# Mutating a helical minibinder against an HMA domain

The target is a protein containing a heavy-metal-associated (HMA) domain, and the sequence used here may represent just one domain of it.

Target sequence: MKKRILIEGMSCNHCVNHVKEALSELNGVSNVEVNLAAKYAVIETKDDIKDEDIRFVIDDAGYEVTEIQEV

The starting binder, a helical miniprotein of 81 residues: SKADIDRVAASIHDDIADVADRNGLKSLDIARPLNHLVKDGAGKFEDFMNKLDEVERETGDPLIEEIKRKARELLELIRRQ

Co-folded model of the target and the binder:
């Protein structure tokens, strides 16, 4: 299962690493890819991860989720 | 301007990464209050300065003083928005 997470506030490559670190804290996430220019991350999961948990870890890292998409 | 804020924030993130790497720390643990300062505004400045004081106390890293100087510059840019 893949989800695409649209994120505001990523202004540099260090923000990419912060988002990767935050999303890697979620149980069941096996892969995290971040595209700075297009302002999204993609996560791969075996289990359904609640959108609420994704929003929490991104908000706690200091960024904002604008949309979560099944892909 | 937002571009100026982003440019100064990126410079601070570079320095934070250097401090974290040299001292075996996670960059996000130091950068989190900076990210909130940029996102949520000037009210988060003291949170960032307190984190920087904590890291300076724990590590003795002289780069923290430069980060504090840049943090004050960033605050001025945020207040001009």
């Amino acid at each position: 299962m893949k989800k695409r997470i649209l994120i505001e506030g990523m202004s540099c490559n260090h923000c990419v690493n912060h988002v990767k670190e935050a999303l890697s804290e979620l149980n069941g996430v096996s892969n995290v890819e971040v595209n700075l220019a297009a302002k999204y991350a993609v996560i791969e999961t075996k289990d359904d991860i609640k959108d609420e948990d994704i929003r929490f870890v991104i908000d706690d890292a200091g960024y904002e989720v604008t949309e979560i998409q099944e892909v | 301007s937002k571009a100026d804020i982003d440019r100064v924030a990126a410079s601070i993130h570079d320095d934070i990464a250097d401090v974290a790497d040299r001292n075996g720390l996670k960059s996000l643990d130091i950068a989190r209050p900076l990210n909130h300062l940029v996102k949520d505004g000037a009210g988060k400045f003291e949170d960032f300065m307190n984190k920087l004081d904590e890291v300076e106390r724990e590590t003795g890293d002289p780069l923290i003083e430069e980060i504090k100087r840049k943090a004050r510059e960033l605050l001025e840019l945020i207040r001009r928005q």

The site on the target includes His14, Cys15, His18, Glu21, Ala22, Asp59, Asp60 and Ala61 in helices, and Ser11, Cys12, Gly62 and Tyr63 in loops. The binder's first helix lies along target Ser11, Cys12 and His14, while its second runs from target His18 to the stretch between Asp59 and Tyr63.

Every structure and outcome here is computed by a predictive model, not measured in an assay. Each design is made from the best one so far, called the template, and compared with it.

## Design 1: Lys39Arg

For binding to the target, Lys39Arg is predicted to be beneficial. The original lysine, on the binder's second helix, forms a salt bridge with target Asp59 and rests against Tyr63. Arginine keeps the salt bridge, lies against target Gly62 and adds hydrogen bonds to the backbone of Asp59 and Tyr63. Its broad guanidinium group probably suits this spot because it can pair with a charge and bond to the backbone at once. This design becomes the template.

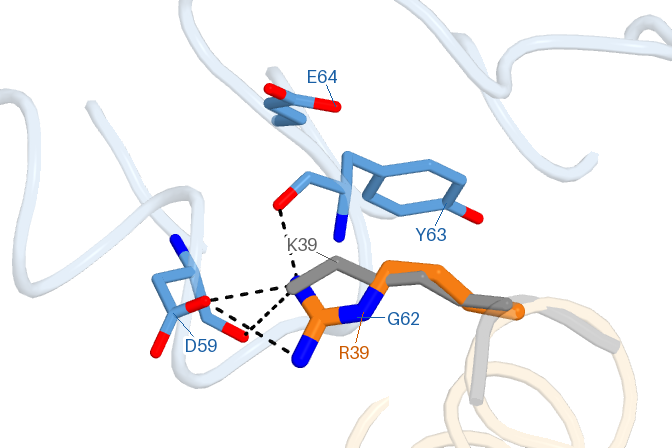
Lys39Arg, with the old side chain in gray, the new one in orange, and target Asp59, Gly62, Tyr63 and Glu64 in blue. Only one of the repeated predictions is pictured each time, with dashes for its possible hydrogen bonds; the text goes by what most predictions agree on, which may be fewer bonds.

## Design 2: Glu58Leu

With Glu58Leu, the predicted affinity of the binder for the target stays where it was. Neither side chain makes a lasting contact with the target from this position on the third helix, which likely explains why losing the charge matters so little. The template is unchanged.

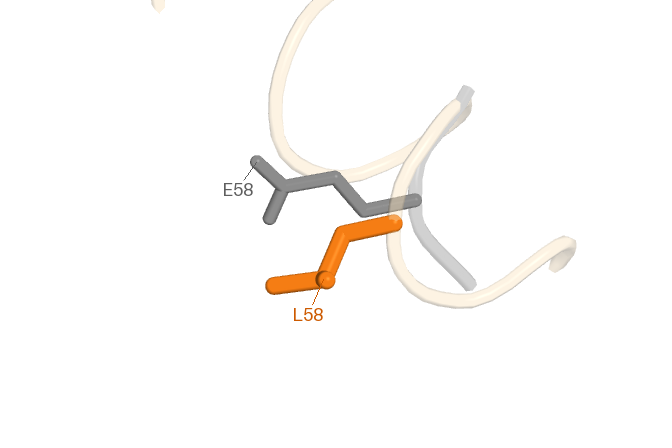
Glu58Leu, with no target residue near enough to be drawn.

## Design 3: Asp14Ala and Ser27Asn

According to the prediction, Asp14Ala and Ser27Asn together make the binder better at holding the target. On the first helix, binder Asp14 gives up its hydrogen bond to target His14, which the alanine only grazes. On the second, Asn27 preserves the serine's hydrogen bond to target His18. The longer amide may bond more comfortably, or removing the acid may help, but neither mutation is tested alone. Both enter the template.

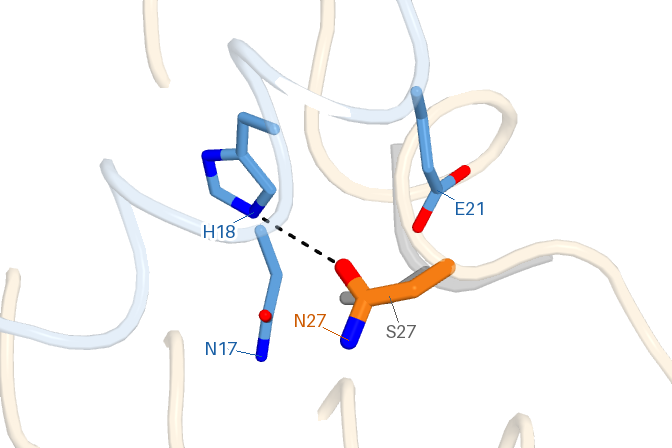
Ser27Asn beside target Asn17, His18 and Glu21.

## Design 4: Asn35Val

For predicted binding, Asn35Val is very harmful. From the second helix, binder Asn35 hydrogen-bonds to target His18, Tyr63 and the backbone of Ala61, while nestling against Gly62 and Tyr63. With valine, the binder cannot be placed reliably on the target. Valine is similar in size but has no polar side-chain atoms, so loss of this network is the likely cause. The template keeps Asn35.

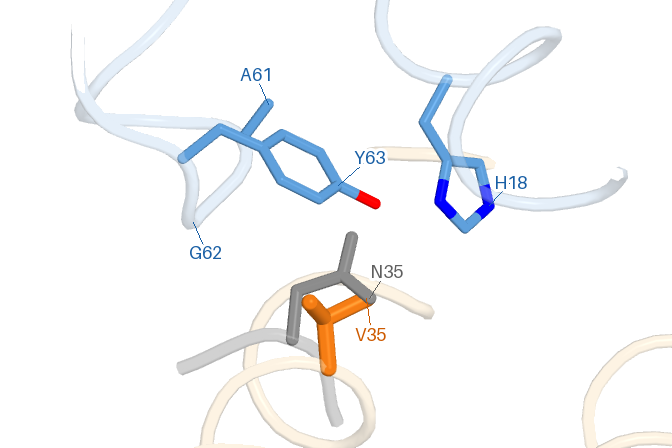
Asn35Val among target His18, Ala61, Gly62 and Tyr63.

## Design 5: Ala10Tyr

With Ala10Tyr, the computed affinity falls. Binder Ala10, on the first helix, sits against target Cys12. Tyrosine retains that contact and also reaches target His14, but binder His36 loses its contact with target Gly62. The bulky ring may shift the binder, so that a local gain costs fit elsewhere. Alanine stays.

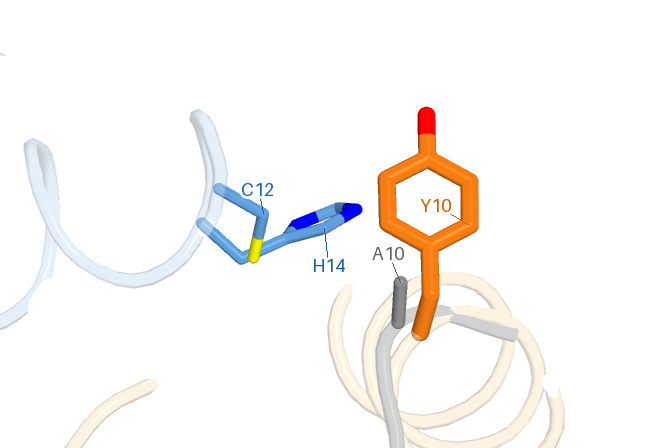
Ala10Tyr next to target Cys12 and His14.

## Design 6: Ala17Leu

In the prediction, Ala17Leu makes the binder no better or worse at holding the target. The alanine, on the first helix, only brushes target His14, and leucine finds no consistent partner. Extra hydrophobic surface seems to offer nothing at this edge of the interface, and the template stands.

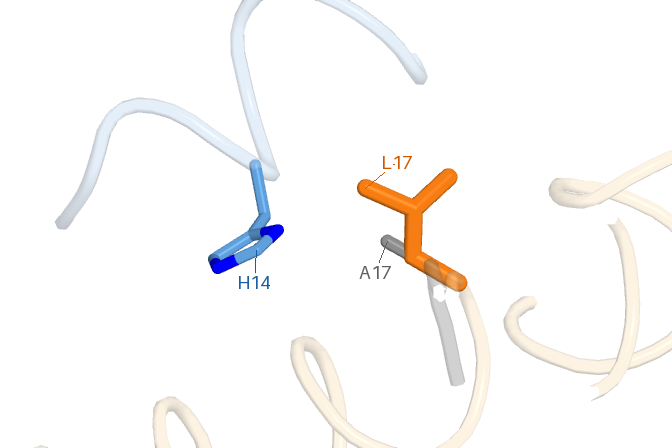
Ala17Leu near target His14.

## Design 7: Arg32Asn and His36Thr

For binding to the target, Arg32Asn with His36Thr is predicted to be severely harmful. Both original residues, on the second helix, press against target Asp60 and hydrogen-bond to its backbone. Binder Arg32 also forms a salt bridge with it, and binder His36 touches target Gly62. The mutant has no dependable modelled position on the target. The shorter, neutral replacements probably cannot maintain this grip, although their separate effects are unknown. Neither is kept.

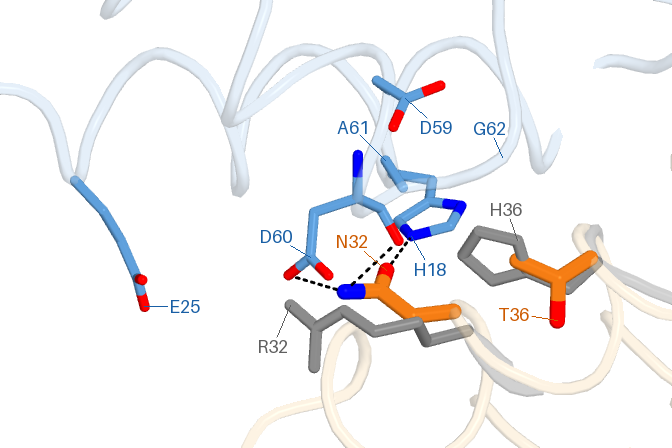
Arg32Asn and His36Thr with target His18, Glu25, Asp59, Asp60, Ala61 and Gly62.

## Design 8: Asp6Asn

With Asp6Asn, the expected affinity is essentially unchanged. Both side chains lie against target Ser11 from the first helix. They have nearly the same shape, and the result suggests that this contact does not need a negative charge. The template retains Asp6.

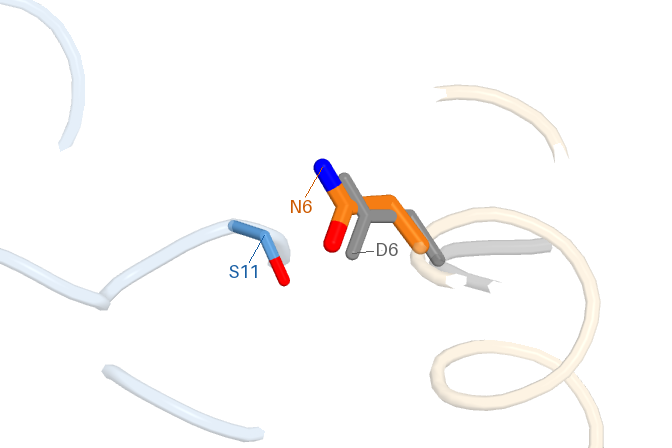
Asp6Asn beside target Ser11.

## Design 9: Ala10Val and Ala31Val

As modelled, Ala10Val and Ala31Val together make the binder worse at holding the target. Binder position 10, on the first helix, still meets target Cys12, and position 31, on the second, still meets target His18, so the contacts do not explain the decline. Valine's branched side chain may crowd these spots, and it favors helices less than alanine does. Either mutation could be responsible, and both are dropped.

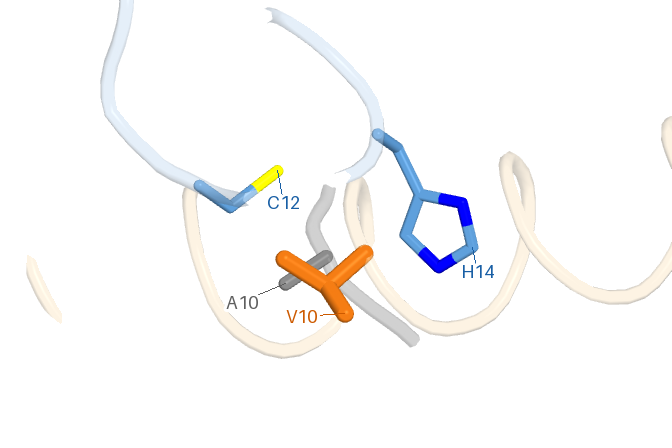
Ala10Val alongside target Cys12 and His14.

## Design 10: His13Arg

For computed binding, His13Arg is strongly detrimental. Binder His13, on the first helix, lies against target His14 and His18, whereas arginine keeps only the His18 contact. A compact ring plausibly fits beside these histidines better than a long, flexible, charged chain. His13 remains in the template.

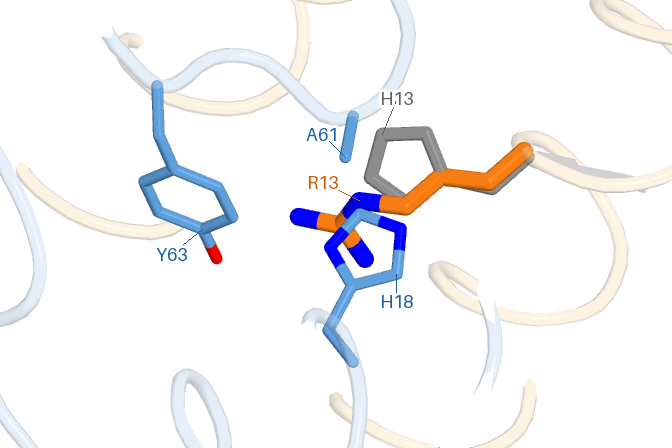
His13Arg with target His18, Ala61 and Tyr63, the old binder superimposed on the new pose.

## Design 11: Lys26Asp

With Lys26Asp, the predicted affinity rises. The lysine, in the loop before the binder's second helix, forms a salt bridge with target Glu25. Aspartate loses it and brings a negative charge close to target Glu21, so the local contacts do not account for the gain.

Elsewhere, binder Ala14 now settles against target His14. Aspartate often stabilizes the start of a helix, so an indirect effect on the binder's shape is one possibility. This design becomes the template.

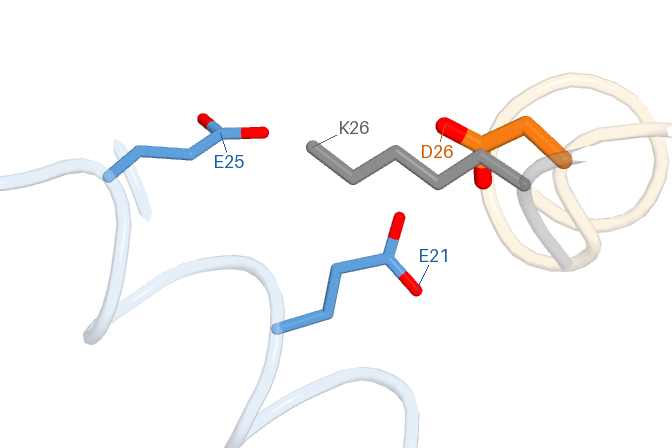
Lys26Asp near target Glu21 and Glu25.

## Design 12: Leu63Lys

According to the prediction, Leu63Lys leaves the binder's hold on the target about the same. This position is on the binder's fourth helix, where neither residue steadily engages the target, which probably explains why so large a chemical change is tolerated. It is not carried forward.

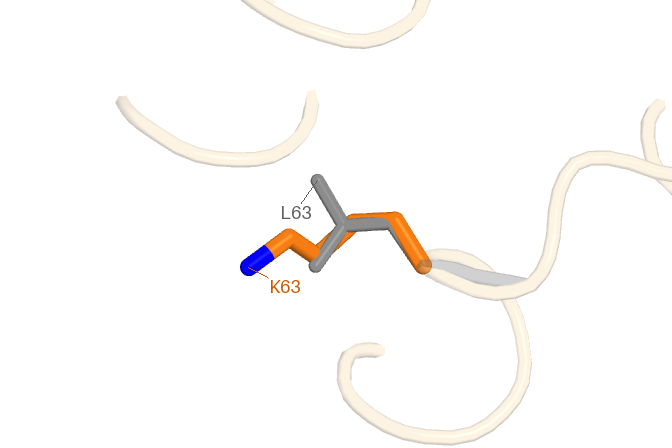
Leu63Lys, with no target residue within drawing range.

## Design 13: Ala14Glu and Leu28Val

For modelled binding, the combination of Ala14Glu and Leu28Val is harmful. On the second helix, binder Leu28 spans target His18, Glu21, Ala22 and Ala61, but the shorter valine reaches only Glu21. On the first, glutamate merely skims target His14, where alanine sits snugly. Binder Arg39 does gain a contact with target Tyr63. The lost packing probably outweighs that gain, though the blame cannot be divided between the mutations. Neither is adopted.

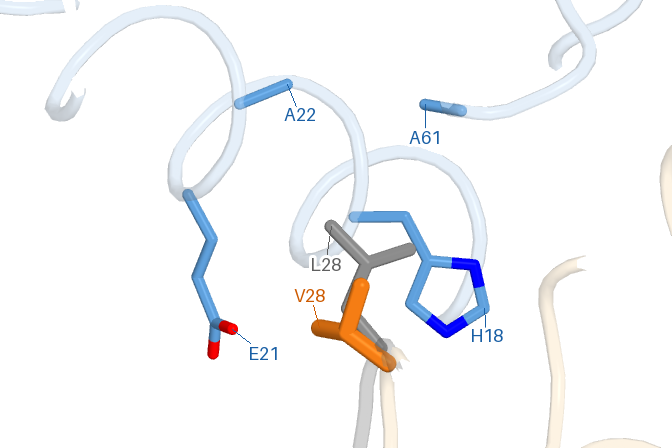
Leu28Val facing target His18, Glu21, Ala22 and Ala61.

## Design 14: Ala17Gly

With Ala17Gly, the expected affinity falls. The alanine's glancing contact with target His14 disappears, and binder Ala14 also loses its packing against that histidine. Since leucine loses the same glancing contact without penalty, the likelier cause is that flexible glycine loosens the first helix. The template keeps Ala17.

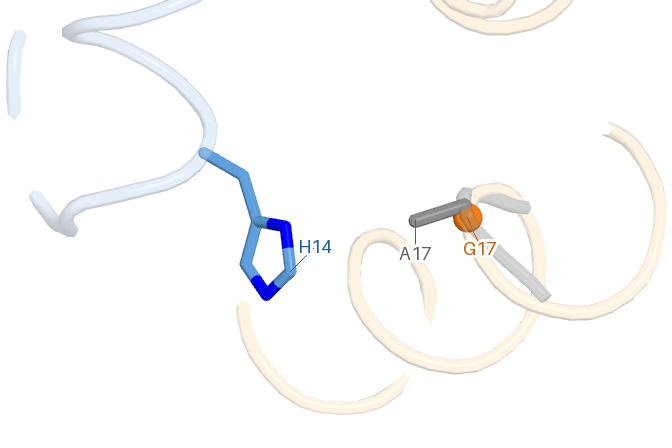
Ala17Gly near target His14.

## Design 15: Arg39Lys

In the prediction, Arg39Lys makes the binder worse at holding the target. Back on the second helix, lysine rests against target Gly62 and Tyr63, but lacks arginine's backbone hydrogen bonds and, in this template, the salt bridge to target Asp59. This reversal agrees with the first design and suggests that positive charge alone cannot replace guanidinium here. Arg39 stays.

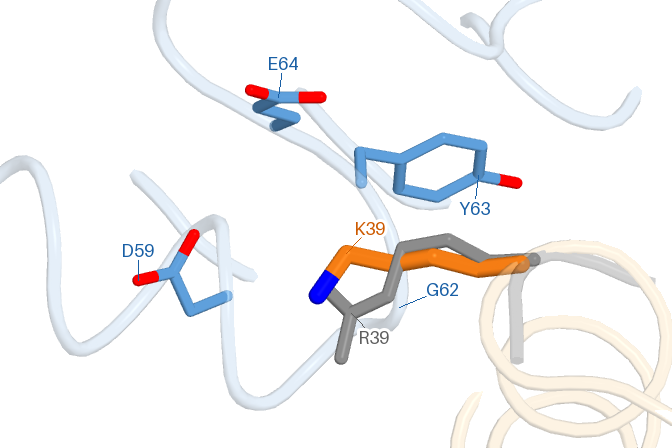
Arg39Lys with target Asp59, Gly62, Tyr63 and Glu64.

## Design 16: Asn35Tyr

For binding to the target, Asn35Tyr is predicted to be very damaging. No trustworthy arrangement of the complex emerges, so the tyrosine's contacts cannot be read. Its hydroxyl can form hydrogen bonds, but on the end of a large ring it probably cannot reproduce the asparagine's links to target His18, Ala61 and Tyr63. Together with the valine result, this points to a need for both compactness and polarity. The template is unchanged.

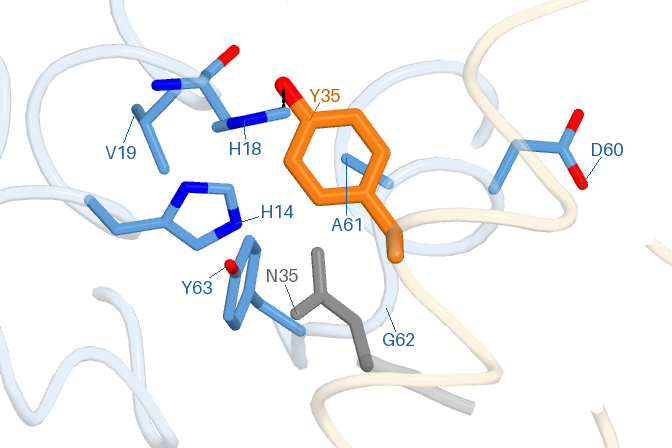
Asn35Tyr amid target residues including His18, Ala61, Gly62 and Tyr63.

## The best design

Design 11 is the best overall. It carries Asp14Ala, Lys26Asp, Ser27Asn and Lys39Arg, is predicted to bind far better than the starting binder, and has a confidently modelled interface.

Its sequence: SKADIDRVAASIHADIADVADRNGLDNLDIARPLNHLVRDGAGKFEDFMNKLDEVERETGDPLIEEIKRKARELLELIRRQ

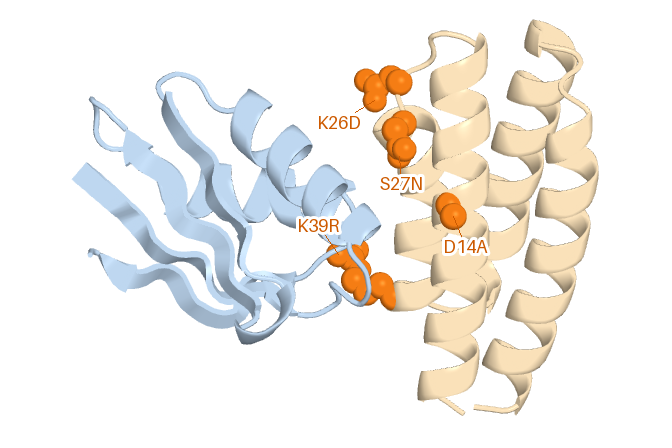
The whole final complex, with the target in pale blue, the binder in pale orange and the side chains that differ from the start as orange spheres.

## What this target wants from a binder

The predictions favor a polar grip from the binder's second helix on the target's Asp59 to Tyr63 stretch, especially its backbone. That means a compact amide at binder position 35, arginine over lysine at 39, and Arg32 and His36, tested only as a pair, against target Asp60.

Around target Cys12, His14 and His18, they favor close packing, with histidine at binder position 13, a small residue at 10 and a helix-friendly one at 17. Binder Ala14, Asn27, Leu28 and Ala31 are also preferred, though only on the evidence of paired mutations. Aspartate is favored over lysine at binder position 26, for reasons its contacts leave open.

The changes to avoid most are valine or tyrosine at binder position 35, arginine at 13, and shortening 32 and 36 together. A bulky ring at 10 and glycine at 17 also lower predicted binding, while the mutations tried at 6, 58 and 63 make little difference.